# A helical minibinder against an archaeal pyridoxamine 5'-phosphate oxidase family protein

An aspartate in a loop near the target's C-terminus sat at the center of the site, touched by five residues of the starting binder. The target was an archaeal pyridoxamine 5'-phosphate oxidase family protein, and the binder an 85-residue helical miniprotein. All structures and binding outcomes here were computed by a structure prediction model, and none was measured experimentally.

Target sequence: MDVQKIPAMERKEYDAFIANQYMSRIAFKGDYPYVAPFLYVFNGKFIYFLSTRYGKKVELVKSDPQVAVEIEDYSSDMSEYRFVTLQGCINEVDNASEKLEVRQMFIELIRKNNLSPNILAALGHSPQDPLESLLKEETSIVWKLVDVQEIVALKSS

Starting binder: MKVFSKKFLNRARKIYSKHTYPAAEKAGIPVDLDMQVLLMKAYRKFLKKMKADEDATDEDLLKANKKMIKKVKRELARGEFNPDN

That aspartate, Asp147, met Arg13, Tyr16, Ser17 and Tyr21 of binder helix 1 and Met40 of helix 2. Helix 2 also laid Leu33 against target Phe42 and Leu86, and Val37 along target Val148 to Ile151. Each design was made from, and compared with, the current lead, initially this starting binder.

## Helix 2 along the target's loop and strand

Arg44Tyr replaced a binder arginine that only grazed target Gln149. Predicted binding improved, and this design became the current lead. The tyrosine had no steady target contact in this model, although binder Tyr21 gained a hydrogen bond to target Asp147. The benefit may have come from a small change in how the helices sat.

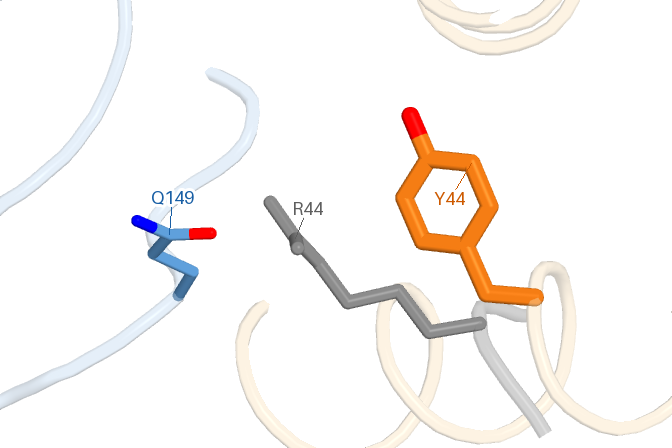
Arg44Tyr beside target Gln149, with the old side chain gray, the new one orange and the target residue blue. These views use one predicted model apiece and draw its polar contacts as dashes; the discussion ignores those that don't recur across predictions.

Gln36Trp changed a binder glutamine that hydrogen-bonded to the backbone of target Lys45 and rested against Phe46 and Val148. Predicted binding was sharply reduced, so the glutamine stayed. The binder could not be placed reliably, probably because the indole was too bulky and could not reproduce the amide's hydrogen bonding.

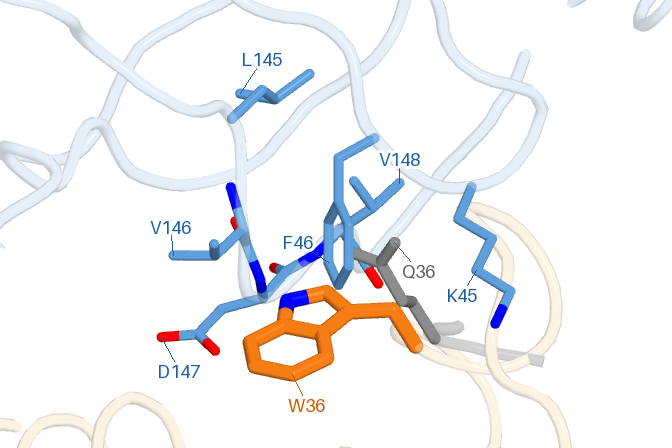
Gln36Trp laid onto the earlier pose, among target Lys45, Phe46 and Leu145 to Val148.

## Helix 1 and the surrounding scaffold

Glu25Lys reversed the charge of a helix 1 residue that formed a salt bridge with target Lys45. The mutation improved predicted binding and was kept. Lys25 found no steady partner, but binder Leu33 gained packing against target Ile47 and binder Gln36 bonded to the Asp147 backbone, while binder Val31 eased off target Phe46. Giving up the salt bridge may have let helix 2 settle more favorably.

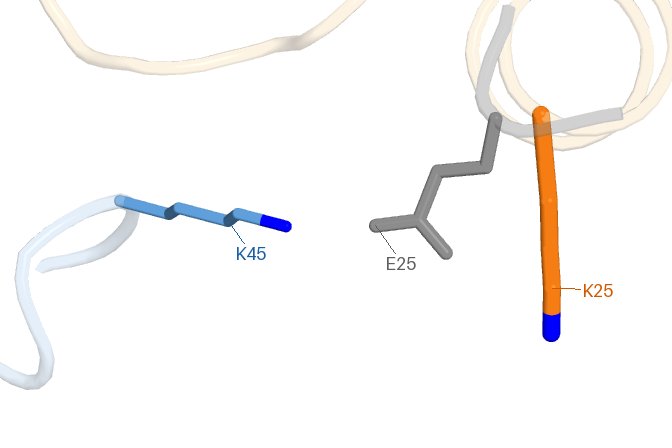
Glu25Lys beside target Lys45.

Glu80Asp shortened an acidic binder loop residue that had no lasting contact with the target. Predicted binding was essentially unchanged, and the mutation was not kept. Asp80 was equally unengaged, and a new salt bridge between binder Asp34 and target Arg11 brought no evident benefit.

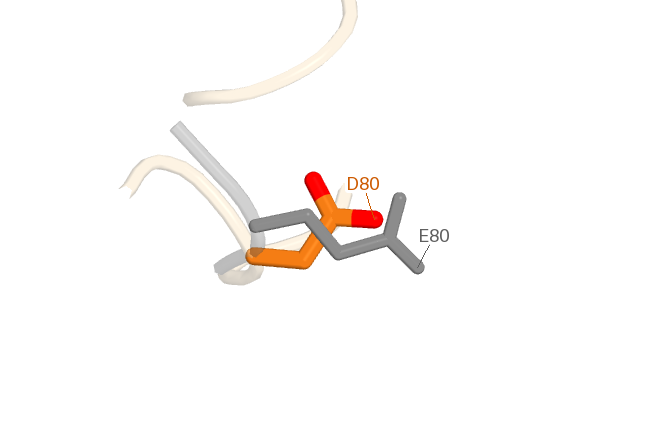
Glu80Asp, with no target residue close enough to draw.

Ala12Val/Met68His altered helices 1 and 3 at positions without steady target contacts. Predicted binding improved, and both mutations entered the current lead. Neither new side chain engaged the target, but binder Lys6 gained a salt bridge to target Asp64, and binder Asn10 and Arg13 gained packing against Pro65 and Asp147. Binder Tyr16, Tyr21 and Leu33 lost their respective packing against target Asp147, Val146 and Ile47. Helix 1 seemed to have shifted, though neither mutation could be credited alone.

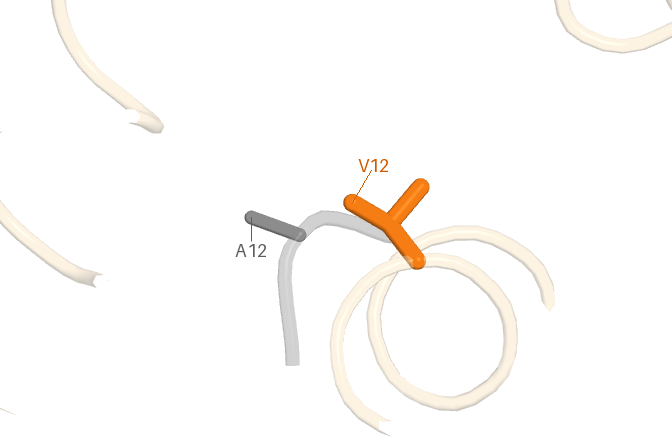
Ala12Val, with no target residue within drawing range.

## Helix 2 and its flanking loops

Tyr44Leu replaced the binder tyrosine, which by now both hydrogen-bonded to target Gln149 and lay against it. Predicted binding was greatly reduced, and the tyrosine was retained. No dependable pose emerged, suggesting that a hydrophobic side chain without the ring's reach or hydroxyl was insufficient.

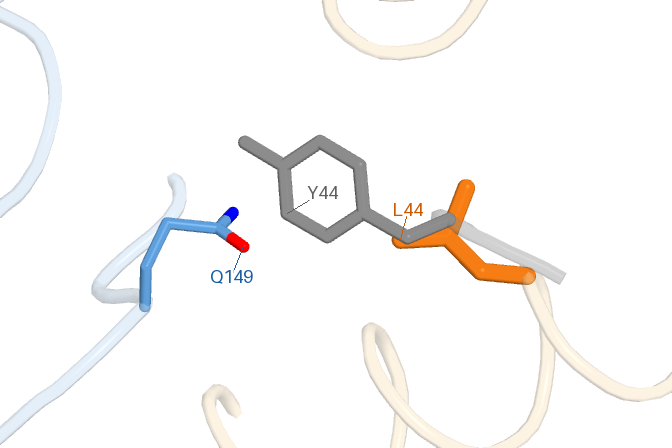
Tyr44Leu beside target Gln149.

Lys49Arg exchanged one positive side chain for another at a helix 2 position with no steady target partner. It strongly reduced predicted binding and was dropped. Arg49 made no steady contact either. Binder Arg13 gained contacts with target Pro65 and Asn91, and binder Tyr21 with Val146, but binder Gln36 lost its bond to the Asp147 backbone and Tyr44 its packing against Gln149. Those losses may have mattered, though their link to the mutation was unclear.

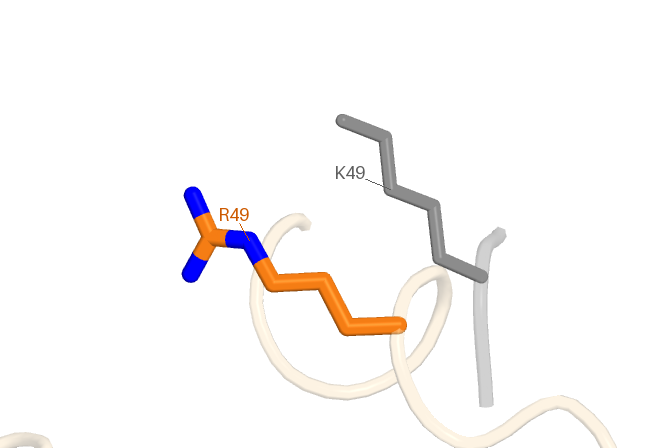
Lys49Arg, with no target residue near enough to show.

Tyr44Arg/Asp53Asn restored arginine in place of the tyrosine touching target Gln149, and neutralized a binder loop aspartate with no steady contact. Predicted binding was much reduced, and the current lead stood. The pose was uncertain, and the pairing left each mutation's share unknown.

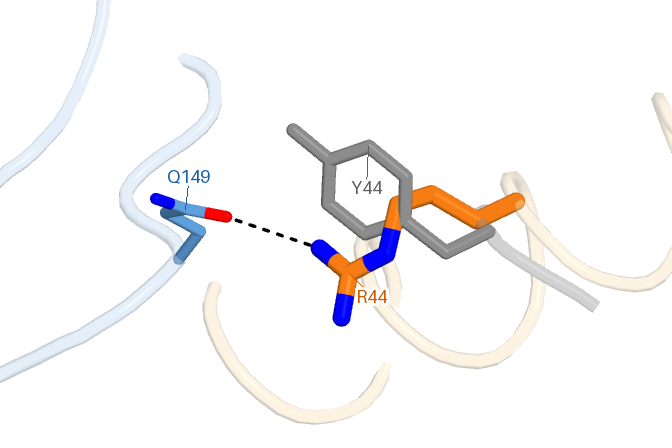
Tyr44Arg beside target Gln149.

Asp34Gln/Met40Asn changed two helix 2 residues. Asp34 had a salt bridge to target Arg11 and a hydrogen bond to Tyr14, despite lying near the like-charged Asp15, while Met40 lay across target Asp147 and Gln149. A large reduction in predicted binding ruled the pair out. The complex could not be modelled confidently, and losing either the charge or the long nonpolar side chain could have been responsible.

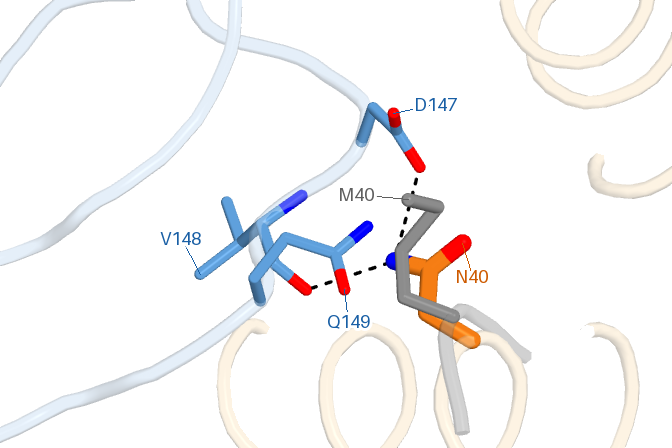
Met40Asn with target Asp147, Val148 and Gln149.

Val31Met lengthened a binder loop residue that brushed target Lys45 and Phe46. Predicted binding was markedly reduced, so valine remained. No reliable placement was found, perhaps because the loop had too little room for methionine.

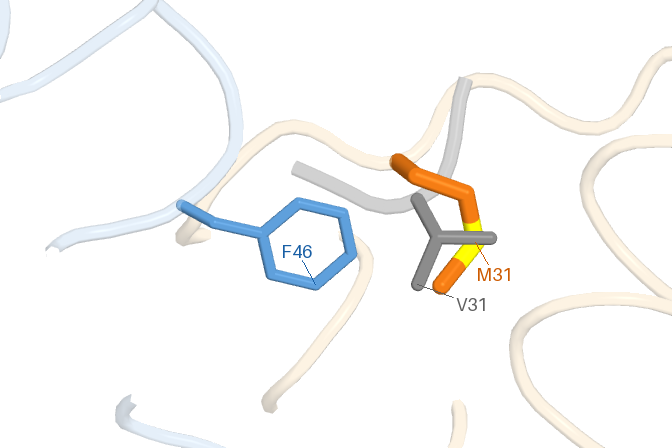
Val31Met beside target Phe46.

## The rim around target Lys45

Lys25Glu returned binder position 25, then without a steady contact, to the residue that had once paired with target Lys45. Predicted binding was heavily reduced, and lysine stayed. No trustworthy pose showed why, but both directions of this swap favored lysine, so a modelled salt bridge was not necessarily an asset.

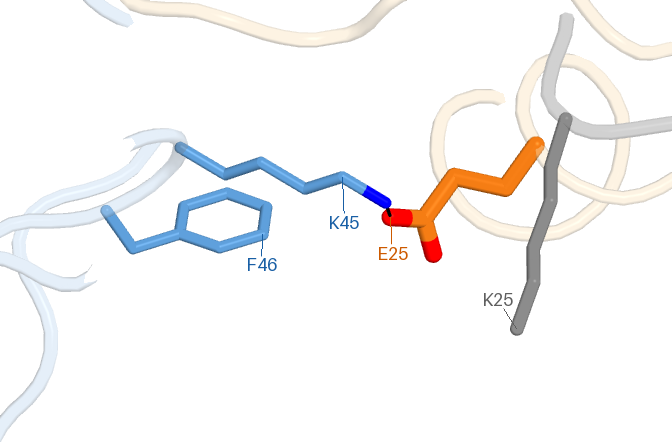
Lys25Glu with target Lys45 and Phe46.

Pro30Lys/Asp53Asn replaced a binder loop proline that skimmed target Lys45, along with the unengaged aspartate. The pair severely reduced predicted binding and was discarded. The binder's position was unresolved. Lysine might have loosened the loop or repelled target Lys45, but its effect was not isolated.

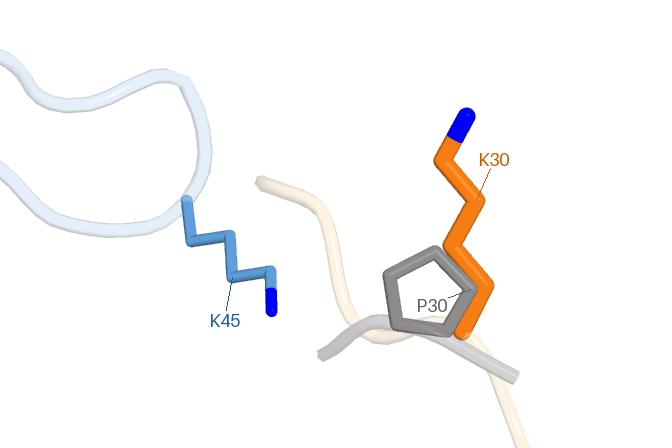
Pro30Lys beside target Lys45.

## The central contacts and the outer loops

Lys14His/Gln36Asn changed a binder lysine that grazed target Asn91 and shortened Gln36, which then packed against target Phe46 and Val148 and bonded to the backbones of Asp147 and Val148. Predicted binding was greatly reduced, and neither mutation was kept. There was no convincing pose, possibly because the shorter amide could not reach the backbone.

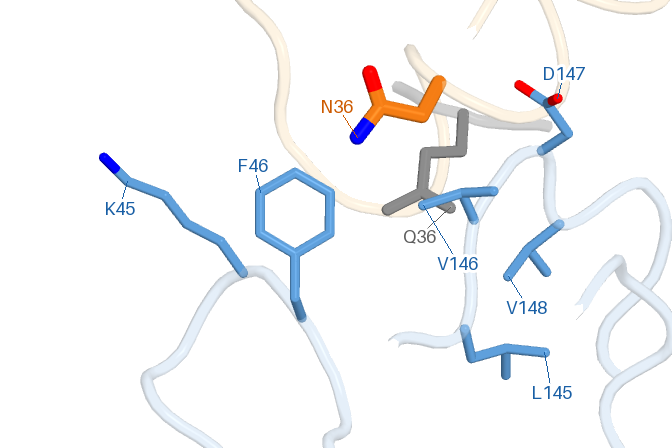
Gln36Asn laid onto the earlier pose, among target Lys45, Phe46 and Leu145 to Val148.

Asp53Asn alone removed the charge from the binder loop residue that lacked a steady target contact. Predicted binding was sharply reduced, leaving the current lead in place. Asn53 also lacked a partner. Binder Gln36 traded its backbone bond with target Asp147 for one with Lys45, binder Tyr44 lost its packing against Gln149, and Tyr21 gained packing against Val146. The losses matched those with Lys49Arg, suggesting an indirect effect on helix 2. This mutation could also have accounted for much of the decline in both earlier pairs containing it.

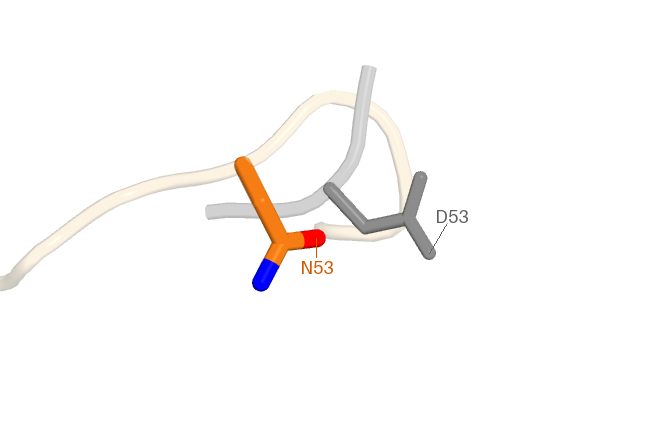
Asp53Asn, with no target residue close enough to draw.

Lys14Phe/Gln36Val put hydrophobic residues in place of the binder lysine near target Asn91 and the glutamine bonded to the target backbone. Predicted binding was strongly reduced, and the design was set aside. It had no reliable pose. Valine's inability to form side-chain hydrogen bonds was a plausible cause, although Phe14 could have contributed.

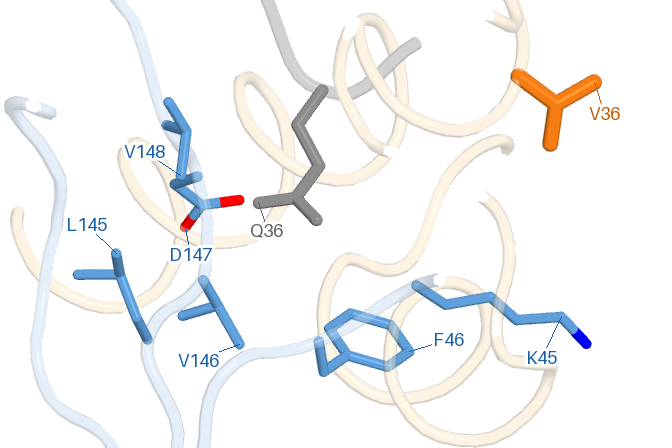
Gln36Val laid onto the earlier pose, among target Lys45, Phe46 and Leu145 to Val148.

Met40Ile/Asn82Asp changed the binder methionine lying on target Asp147 and Gln149, plus a binder loop asparagine without steady contacts. With predicted binding much reduced, the pair was not adopted. The pose was uncertain, and the shorter, branched isoleucine may have failed to span the surface that methionine covered.

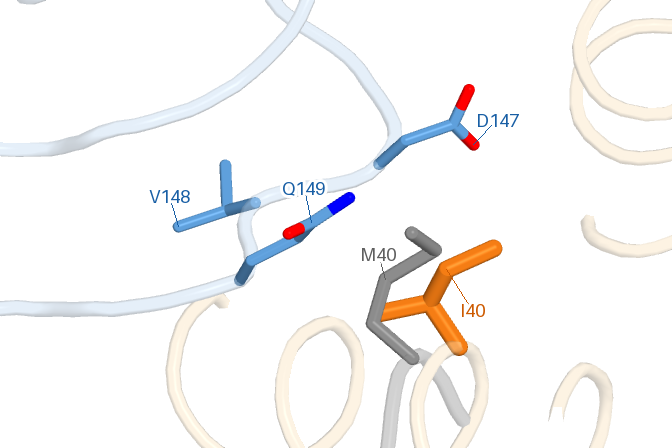
Met40Ile with target Asp147, Val148 and Gln149.

Asn82Asp alone added a negative charge at that unengaged loop position. Predicted binding improved, and the mutation was kept. Asp82 made no steady contact, but binder Lys6 no longer sat close to target Lys29, possibly easing repulsion. The result pointed to Met40Ile as the harmful member of the preceding pair.

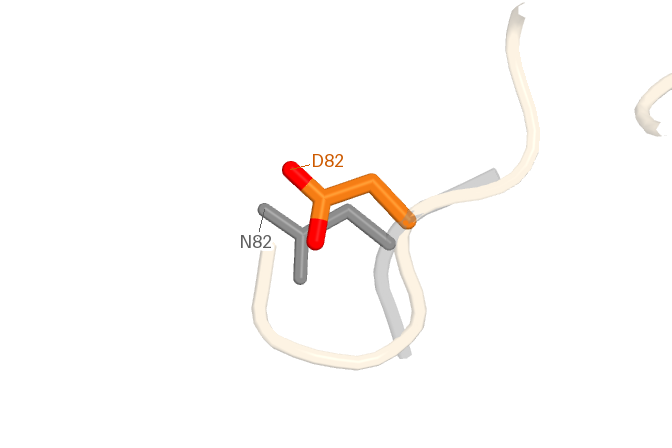
Asn82Asp, with no target residue near enough to show.

## The whole interface

The best design carried Ala12Val/Glu25Lys/Arg44Tyr/Met68His/Asn82Asp. Its predicted binding was greatly improved over the start, and its interface was modelled with confidence.

Final binder: MKVFSKKFLNRVRKIYSKHTYPAAKKAGIPVDLDMQVLLMKAYYKFLKKMKADEDATDEDLLKANKKHIKKVKRELARGEFDPDN

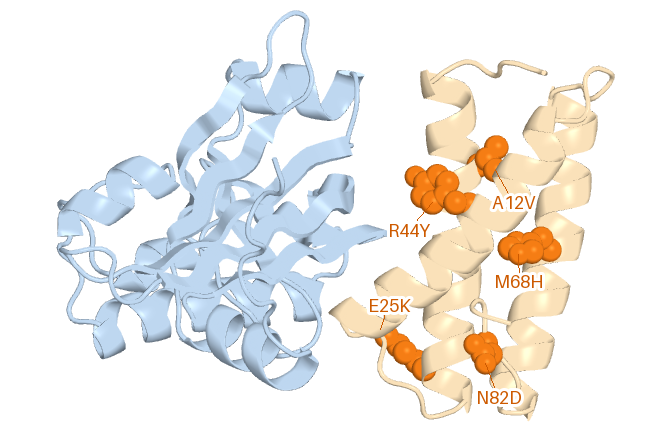
The final complex, with the target pale blue, the binder pale orange and side chains that differ from the start as orange spheres.

The predictions favored a binder that surrounded target Asp147 with a positive charge from Arg13 and hydrogen bonds from Ser17 and Tyr21. Nonpolar Leu33 and Val37 covered hydrophobic target residues, and acidic Asp32 and Asp34 paired with target Arg11, although none of these positions was varied alone. On helix 2, the predictions preferred glutamine at 36 to reach the target backbone, flexible methionine at 40, and tyrosine at 44 against target Gln149.

They disfavored tryptophan at binder position 36 and probably shorter residues there, as well as isoleucine at 40, leucine at 44, methionine at 31 and glutamate in place of Lys25. Even the conservative Lys49Arg and Asp53Asn were costly. The predicted gains all came from mutations at or beyond the edge of the interface, with the central side chains left in place.